# Side-chain swaps in a minibinder for a bacterial lyase

The target is a bacterial lyase, or possibly one domain of it.

Target sequence: MIEPLTPGQGARRVWADSQGAVWVSEWNSGHVSRYQPDTGTWTSWELPGDDPSTYAVYVDDTDTVWLSDFTANALVRFDPTTETFAEFRLPHQPGDVRQILGRSREVWGAESSADHLVLIRPTG

Starting minibinder: EKLEVLFYKVPVDYFRIIKDKKGRDVLQVVDTNRYYTLTVYVREDKNGNPVLRFVTKPNKDGQ

Co-folded model of the target and the binder:
Amino acid sequence: MIEPLTPGQGARRVWADSQGAVWVSEWNSGHVSRYQPDTGTWTSWELPGDDPSTYAVYVDDTDTVWLSDFTANALVRFDPTTETFAEFRLPHQPGDVRQILGRSREVWGAESSADHLVLIRPTG
Amino acid sequence: EKLEVLFYKVPVDYFRIIKDKKGRDVLQVVDTNRYYTLTVYVREDKNGNPVLRFVTKPNKDGQ
Repeated sequence: MIEPLTPGQGARRVWADSQGAVWVSEWNSGHVSRYQPDTGTWTSWELPGDDPSTYAVYVDDTDTVWLSDFTANALVRFDPTTETFAEFRLPHQPGDVRQILGRSREVWGAESSADHLVLIRPTG
Repeated sequence: EKLEVLFYKVPVDYFRIIKDKKGRDVLQVVDTNRYYTLTVYVREDKNGNPVLRFVTKPNKDGQ
């Protein structure tokens, strides 16, 4: 059994990366956490917005982490190598993206409260 | 790298990735009410653009 670093943080979604690390969205804390099974180590990062509420998590095929933040009404990209966030604010409020999934070079979010799918992809 | 953000007006309860007969990833978007289930399959055309196919089926509780 794997337990998160800070119990009561309101885990909502989980996703594994290509190294077998497990990523967890933490609704109450506004964090995203990573568990590394080879070392038993948890690491945690707070999303950049004001009082973030992290719900969805997805790890794409480049090990980039994608999240949703209900407070910011945004999709959020996290690069664990550089530990940097990028925020993609959504125009339909409330969007309430509870799920993020993807396929090669595509990241899709389900705006369940706005009846939209959002797609993020390279322009080139 | 430059990214674009696109929006498609679709009712959605949840979605998932499924495999078609050729093993390709297809996004399956599902919306259900008491009378019917709407399923949207998101595939891509030869240029990589999304193509949406809508399927509506009555639920066991509906007419």

All structures and binding outcomes here are computational predictions, and none has been measured.

## The binder's first strand

The first step, Y8F, was predicted to be neutral, and the starting design remained the baseline. Both rings lay against target W108 and L119, and the backbone kept its hydrogen bond to target L117, although binder F15 lost touch with that leucine. The tyrosine hydroxyl seemed to add little on this hydrophobic surface.

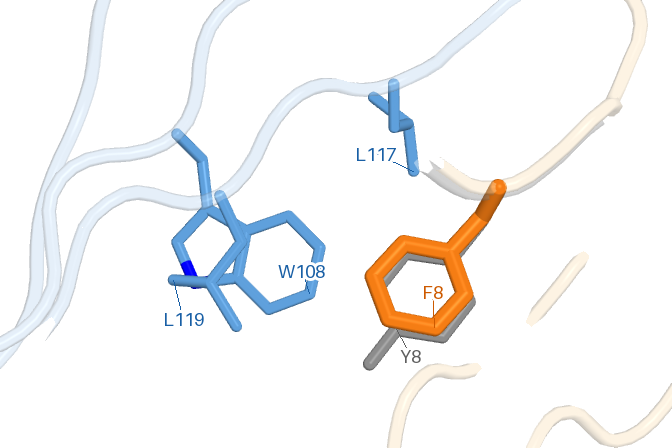
Y8F beside target W108, L117 and L119, with the old side chain in gray, the new one in orange and target residues in blue. In every panel, a dashed line is a polar contact in that particular model; the discussion ignores those that don't recur across predictions.

E4F was predicted to diminish binding sharply and was dropped. Binder E4 had paired its backbone with target R121, formed a salt bridge to the same arginine and rested against T123. With phenylalanine, the complex could not be modelled reliably. Losing the negative partner for R121 is a plausible cause.

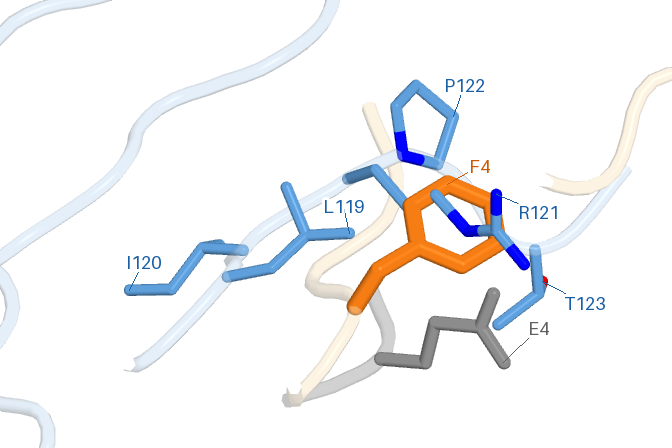
E4F laid onto the earlier design's pose, with target L119 through T123.

## The second strand, near target Q99 and L101

With Y14F, predicted affinity increased, and the variant became the baseline. Either ring only grazed target Q99, so the contacts do not explain why removing the hydroxyl helped.

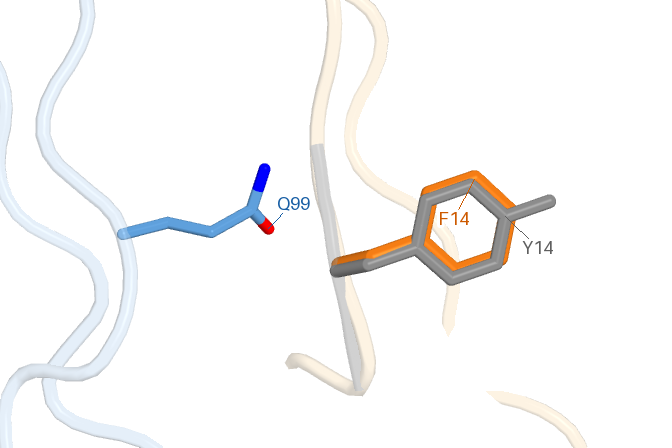
Y14F next to target Q99.

R16K was predicted to be strongly deleterious and was discarded. Binder R16 had made only glancing contact with target L101, yet the lysine variant had no dependable binding arrangement. Positive charge alone was apparently not enough. Arginine's broad guanidinium group may do something within the binder that lysine cannot.

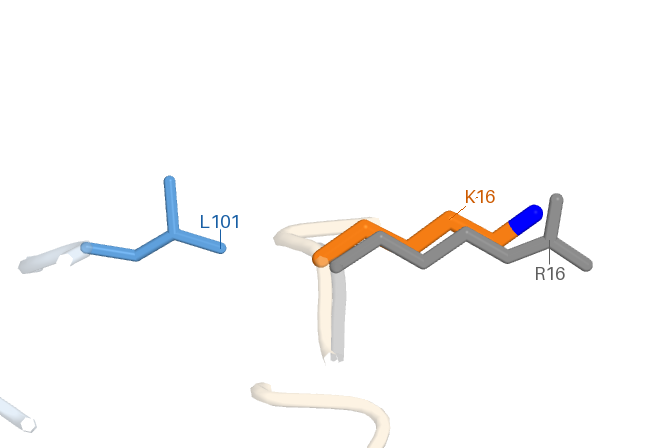
R16K next to target L101.

## Near the binder's N-terminus

Predicted affinity decreased with L6K, so leucine stayed. The backbone hydrogen bond to target L119 survived, but the leucine-on-leucine packing vanished, and the new positive charge sat close to target R121. Elsewhere, binder F14 and I17 gained contact with target Q99 and L101 respectively, while binder F15 lost target I100. Trading a hydrophobic contact for charge repulsion probably outweighed those shifts.

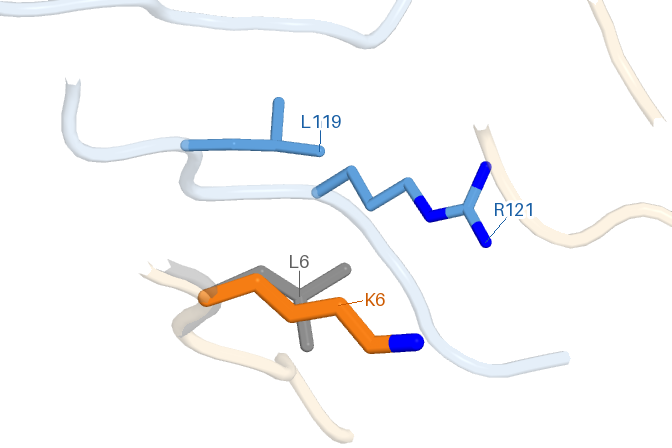
L6K with target L119 and R121.

L3F was also predicted to diminish binding and was not kept. Binder L3 had nestled against target F88, I120, R121 and P122. Phenylalanine held these contacts and reached W66 and R77 as well. However, binder Y8 came away from target L119, and binder V42 lost its backbone hydrogen bond to target R103. The larger ring may have gained local contact by nudging the rest of the binder out of place.

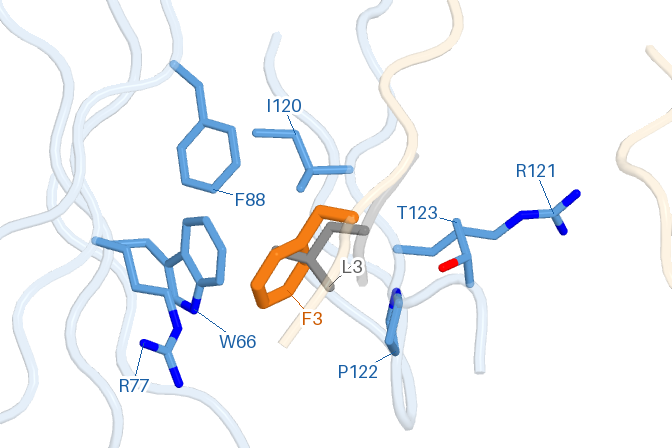
L3F among target W66, R77, F88 and I120 through T123.

## The second strand and the surface around target W108

R16L brought a steep decrease in predicted affinity and was rejected. Leucine might seem a natural neighbor for target L101, which the arginine had only brushed, but no convincing complex emerged. Since lysine had also fared badly, the position appeared to need arginine in particular, for reasons its target contacts do not reveal.

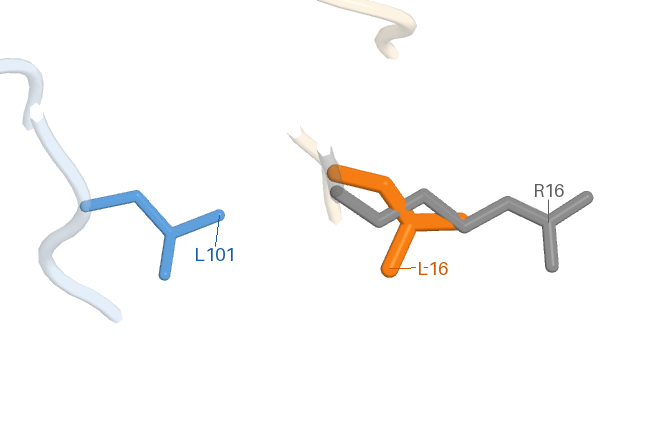
R16L next to target L101.

F15W was predicted to be highly deleterious, leaving the baseline unchanged. Binder F15 had been surrounded by target Q99, I100, L101, W108, G109, A110 and L117, with its backbone hydrogen-bonded to Q99. The tryptophan variant could not be placed on the target with any certainty. Its double ring was probably too bulky for such a snug site.

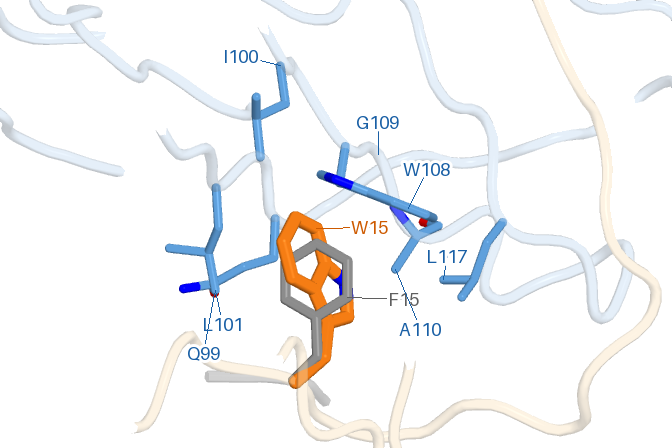
F15W among target Q99, I100, L101, W108, G109, A110 and L117.

F15M was predicted to boost binding greatly and became the baseline. Methionine kept the backbone bond to Q99 and the same target neighbors, except for I100. Meanwhile, binder V12 gained a backbone hydrogen bond to target S112 and contact with L117, and binder I17 settled against target L101. A slimmer, flexible hydrophobic side chain may have let the surrounding segment sit closer, which would also fit the tryptophan result.

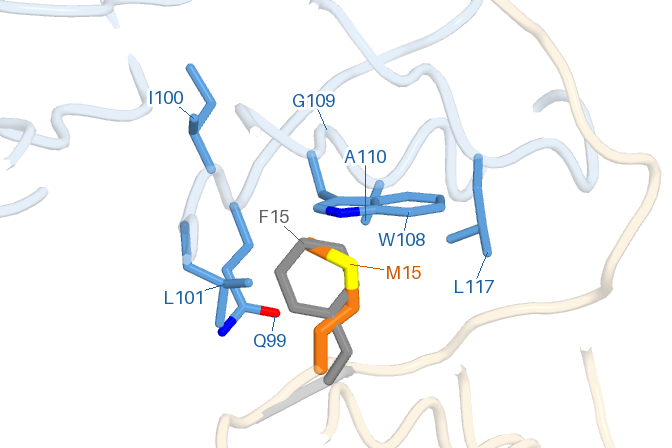
F15M among target Q99, I100, L101, W108, G109, A110 and L117.

## The loop after the first strand

Predicted affinity decreased drastically with P11I, and proline was retained. Binder P11 had scarcely met target D115, but the isoleucine variant gave no trustworthy model of the complex. Proline restricts the backbone, so it may have shaped the loop that presents binder V10 and V12 to the target.

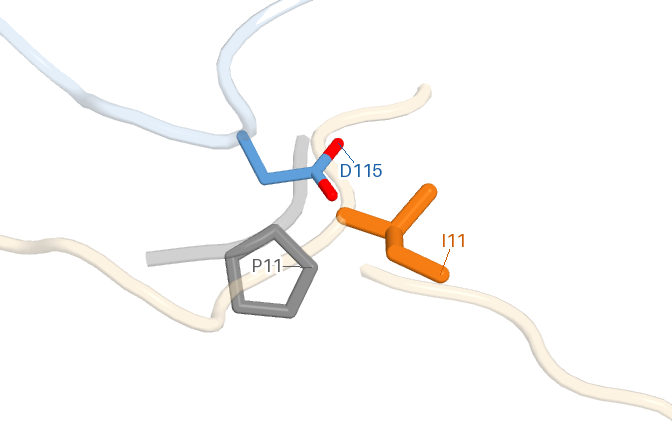
P11I next to target D115.

## The fourth strand, facing target R103 to E106

E44R was predicted to be beneficial and was carried into the baseline. Binder E44 had placed a negative charge near target E106. Arginine turned that pairing into a salt bridge, lay against both R103 and E106, and hydrogen-bonded to the backbone of target S104. It also brought a positive charge near R103, but the new interactions seemed to outweigh this cost.

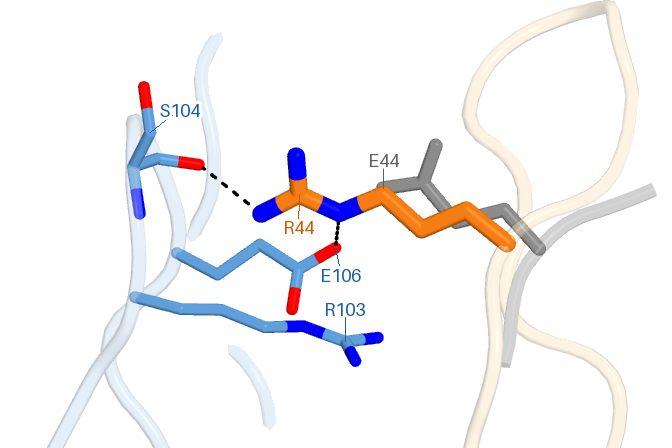
E44R with target R103, S104 and E106.

## The loop and the start of the second strand

F14P was predicted to diminish binding severely and was set aside. Binder F14 had hardly any contact with the target beyond a light touch on Q99, yet proline left the binding mode unresolved. Proline lacks a backbone NH and fits poorly in most strands, so it may have distorted the segment carrying binder M15.

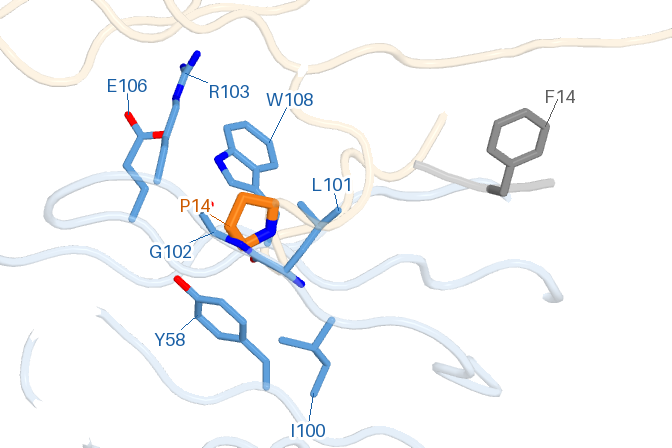
F14P laid onto the earlier design's pose, with target Y58, I100 through R103, E106 and W108.

V10R was likewise predicted to be very deleterious, and valine stayed. Binder V10 had made backbone hydrogen bonds with target D115 and H116 while its side chain leaned on L117. Despite the nearby aspartate, arginine yielded no credible complex. A long, charged side chain was probably a poor substitute for a compact one against that leucine.

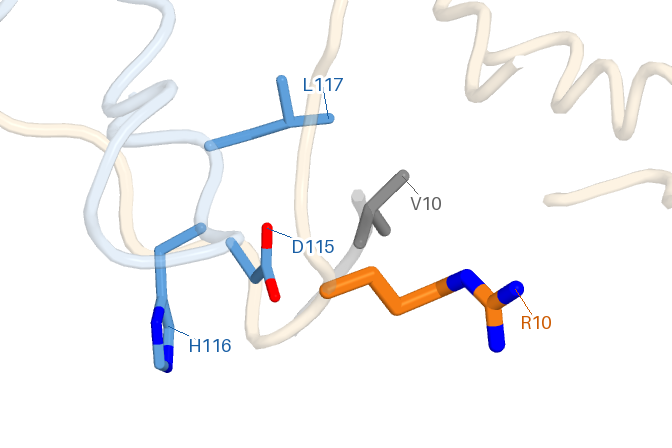
V10R laid onto the earlier design's pose, with target D115, H116 and L117.

F14V left predicted affinity about the same, so the baseline kept phenylalanine. Valine skimmed target Q99 just as the ring had. An aromatic group therefore seemed unnecessary, and valine's preference for strands may explain why it was tolerated where proline was not.

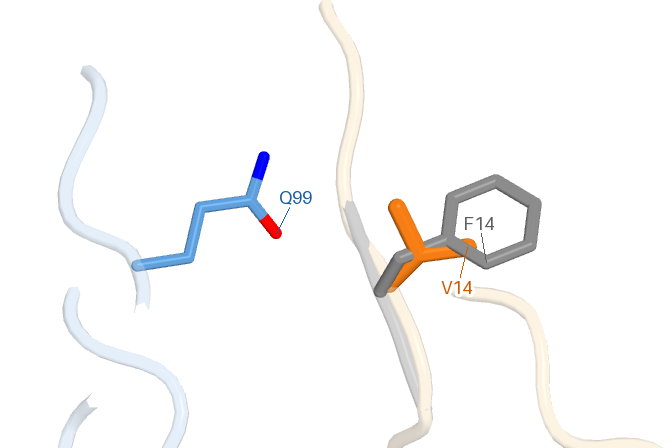
F14V next to target Q99.

## Side chains on the first and fourth strands

Tried again on the updated baseline, Y8F was once more predicted to be neutral and was not adopted. Packing on target W108 and L119 and the backbone bond to L117 were all preserved, again suggesting that the hydroxyl was dispensable.

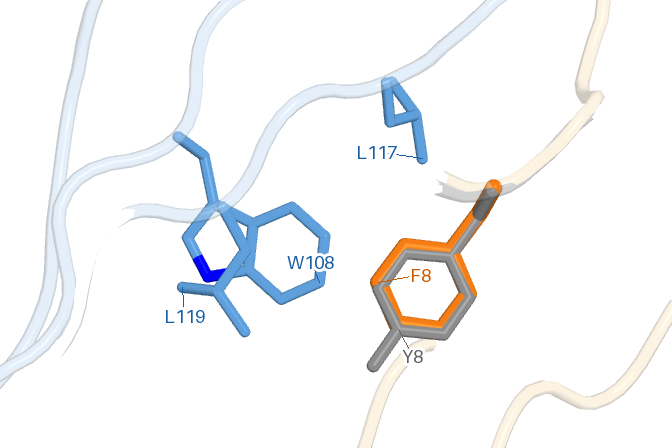
Y8F in the updated baseline, beside target W108, L117 and L119.

With R44V, predicted affinity decreased, and arginine was kept. Valine barely reached target R103 and E106, giving up the salt bridge, the packing and the hydrogen bond to S104. This suggests that arginine did more than remove the original glutamate's repulsion, since valine avoided that repulsion too.

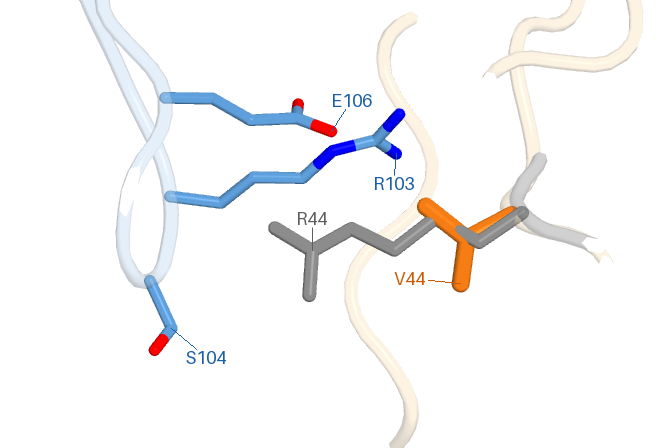
R44V with target R103, S104 and E106.

K9F was predicted to diminish binding substantially and was discarded. Binder K9 had rested against target H116, whereas the phenylalanine variant had no well-defined position on the target. The site may need a flexible, polar side chain, though the H116 contact alone does not explain so large an effect.

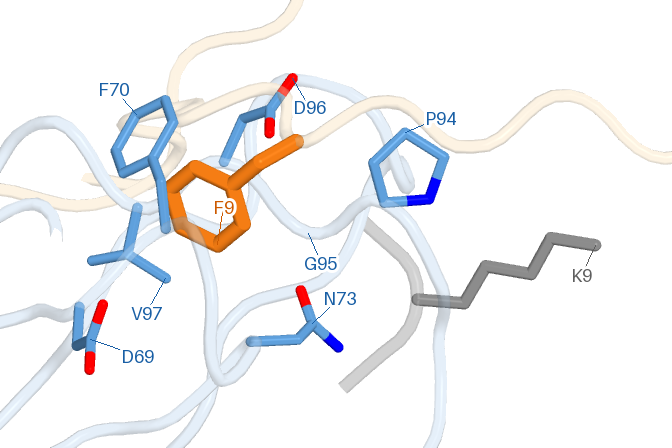
K9F laid onto the earlier design's pose, with target D69, F70, N73 and P94 through V97.

## The resulting complex

The best design combined Y14F+F15M+E44R. Its interface was modelled with confidence, and its predicted binding was far better than that of the starting design.

Final sequence: EKLEVLFYKVPVDFMRIIKDKKGRDVLQVVDTNRYYTLTVYVRRDKNGNPVLRFVTKPNKDGQ

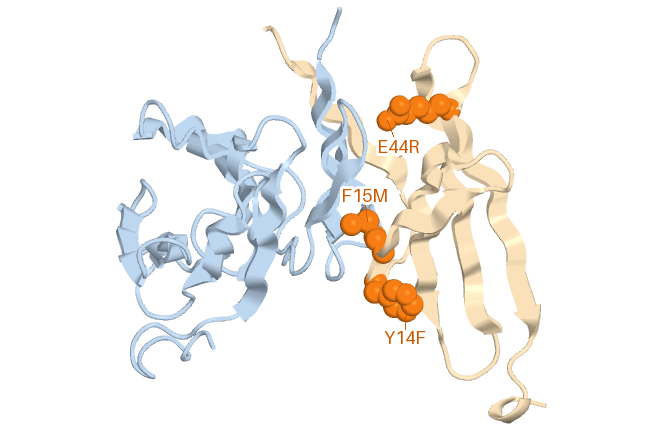
The whole final complex, with the target in pale blue, the binder in pale orange and the side chains that differ from the start as orange spheres.

## What this target wants from a binder

The predictions favor a binder whose first strand pairs backbone to backbone with the target's L117 to R121 strand, extended by binder K2 and V10 at either end. Along it, they favor glutamate at binder position 4 for target R121, leucine at positions 3 and 6, tyrosine or phenylalanine at 8, lysine at 9 and a compact valine at 10. Binder V5 and F7 also packed against the target, but were never varied.

On the hydrophobic surface formed by target L101, W108, A110 and L117, the models prefer methionine at binder position 15 to either aromatic residue tried. Binder V12, I17, L27, V29, V42 and P50 supplied further, untested packing there. At the polar edge, position 44 is predicted to do best with arginine, which can reach target E106 and the S104 backbone.

The predictions argue against extra bulk at binder positions 3 and 15, positive charge at 6 and 10, phenylalanine at 4 and 9, and glutamate facing target E106. They also advise care where contact is sparse: P11 and R16 are best retained, and position 14 accepts phenylalanine or valine but not proline.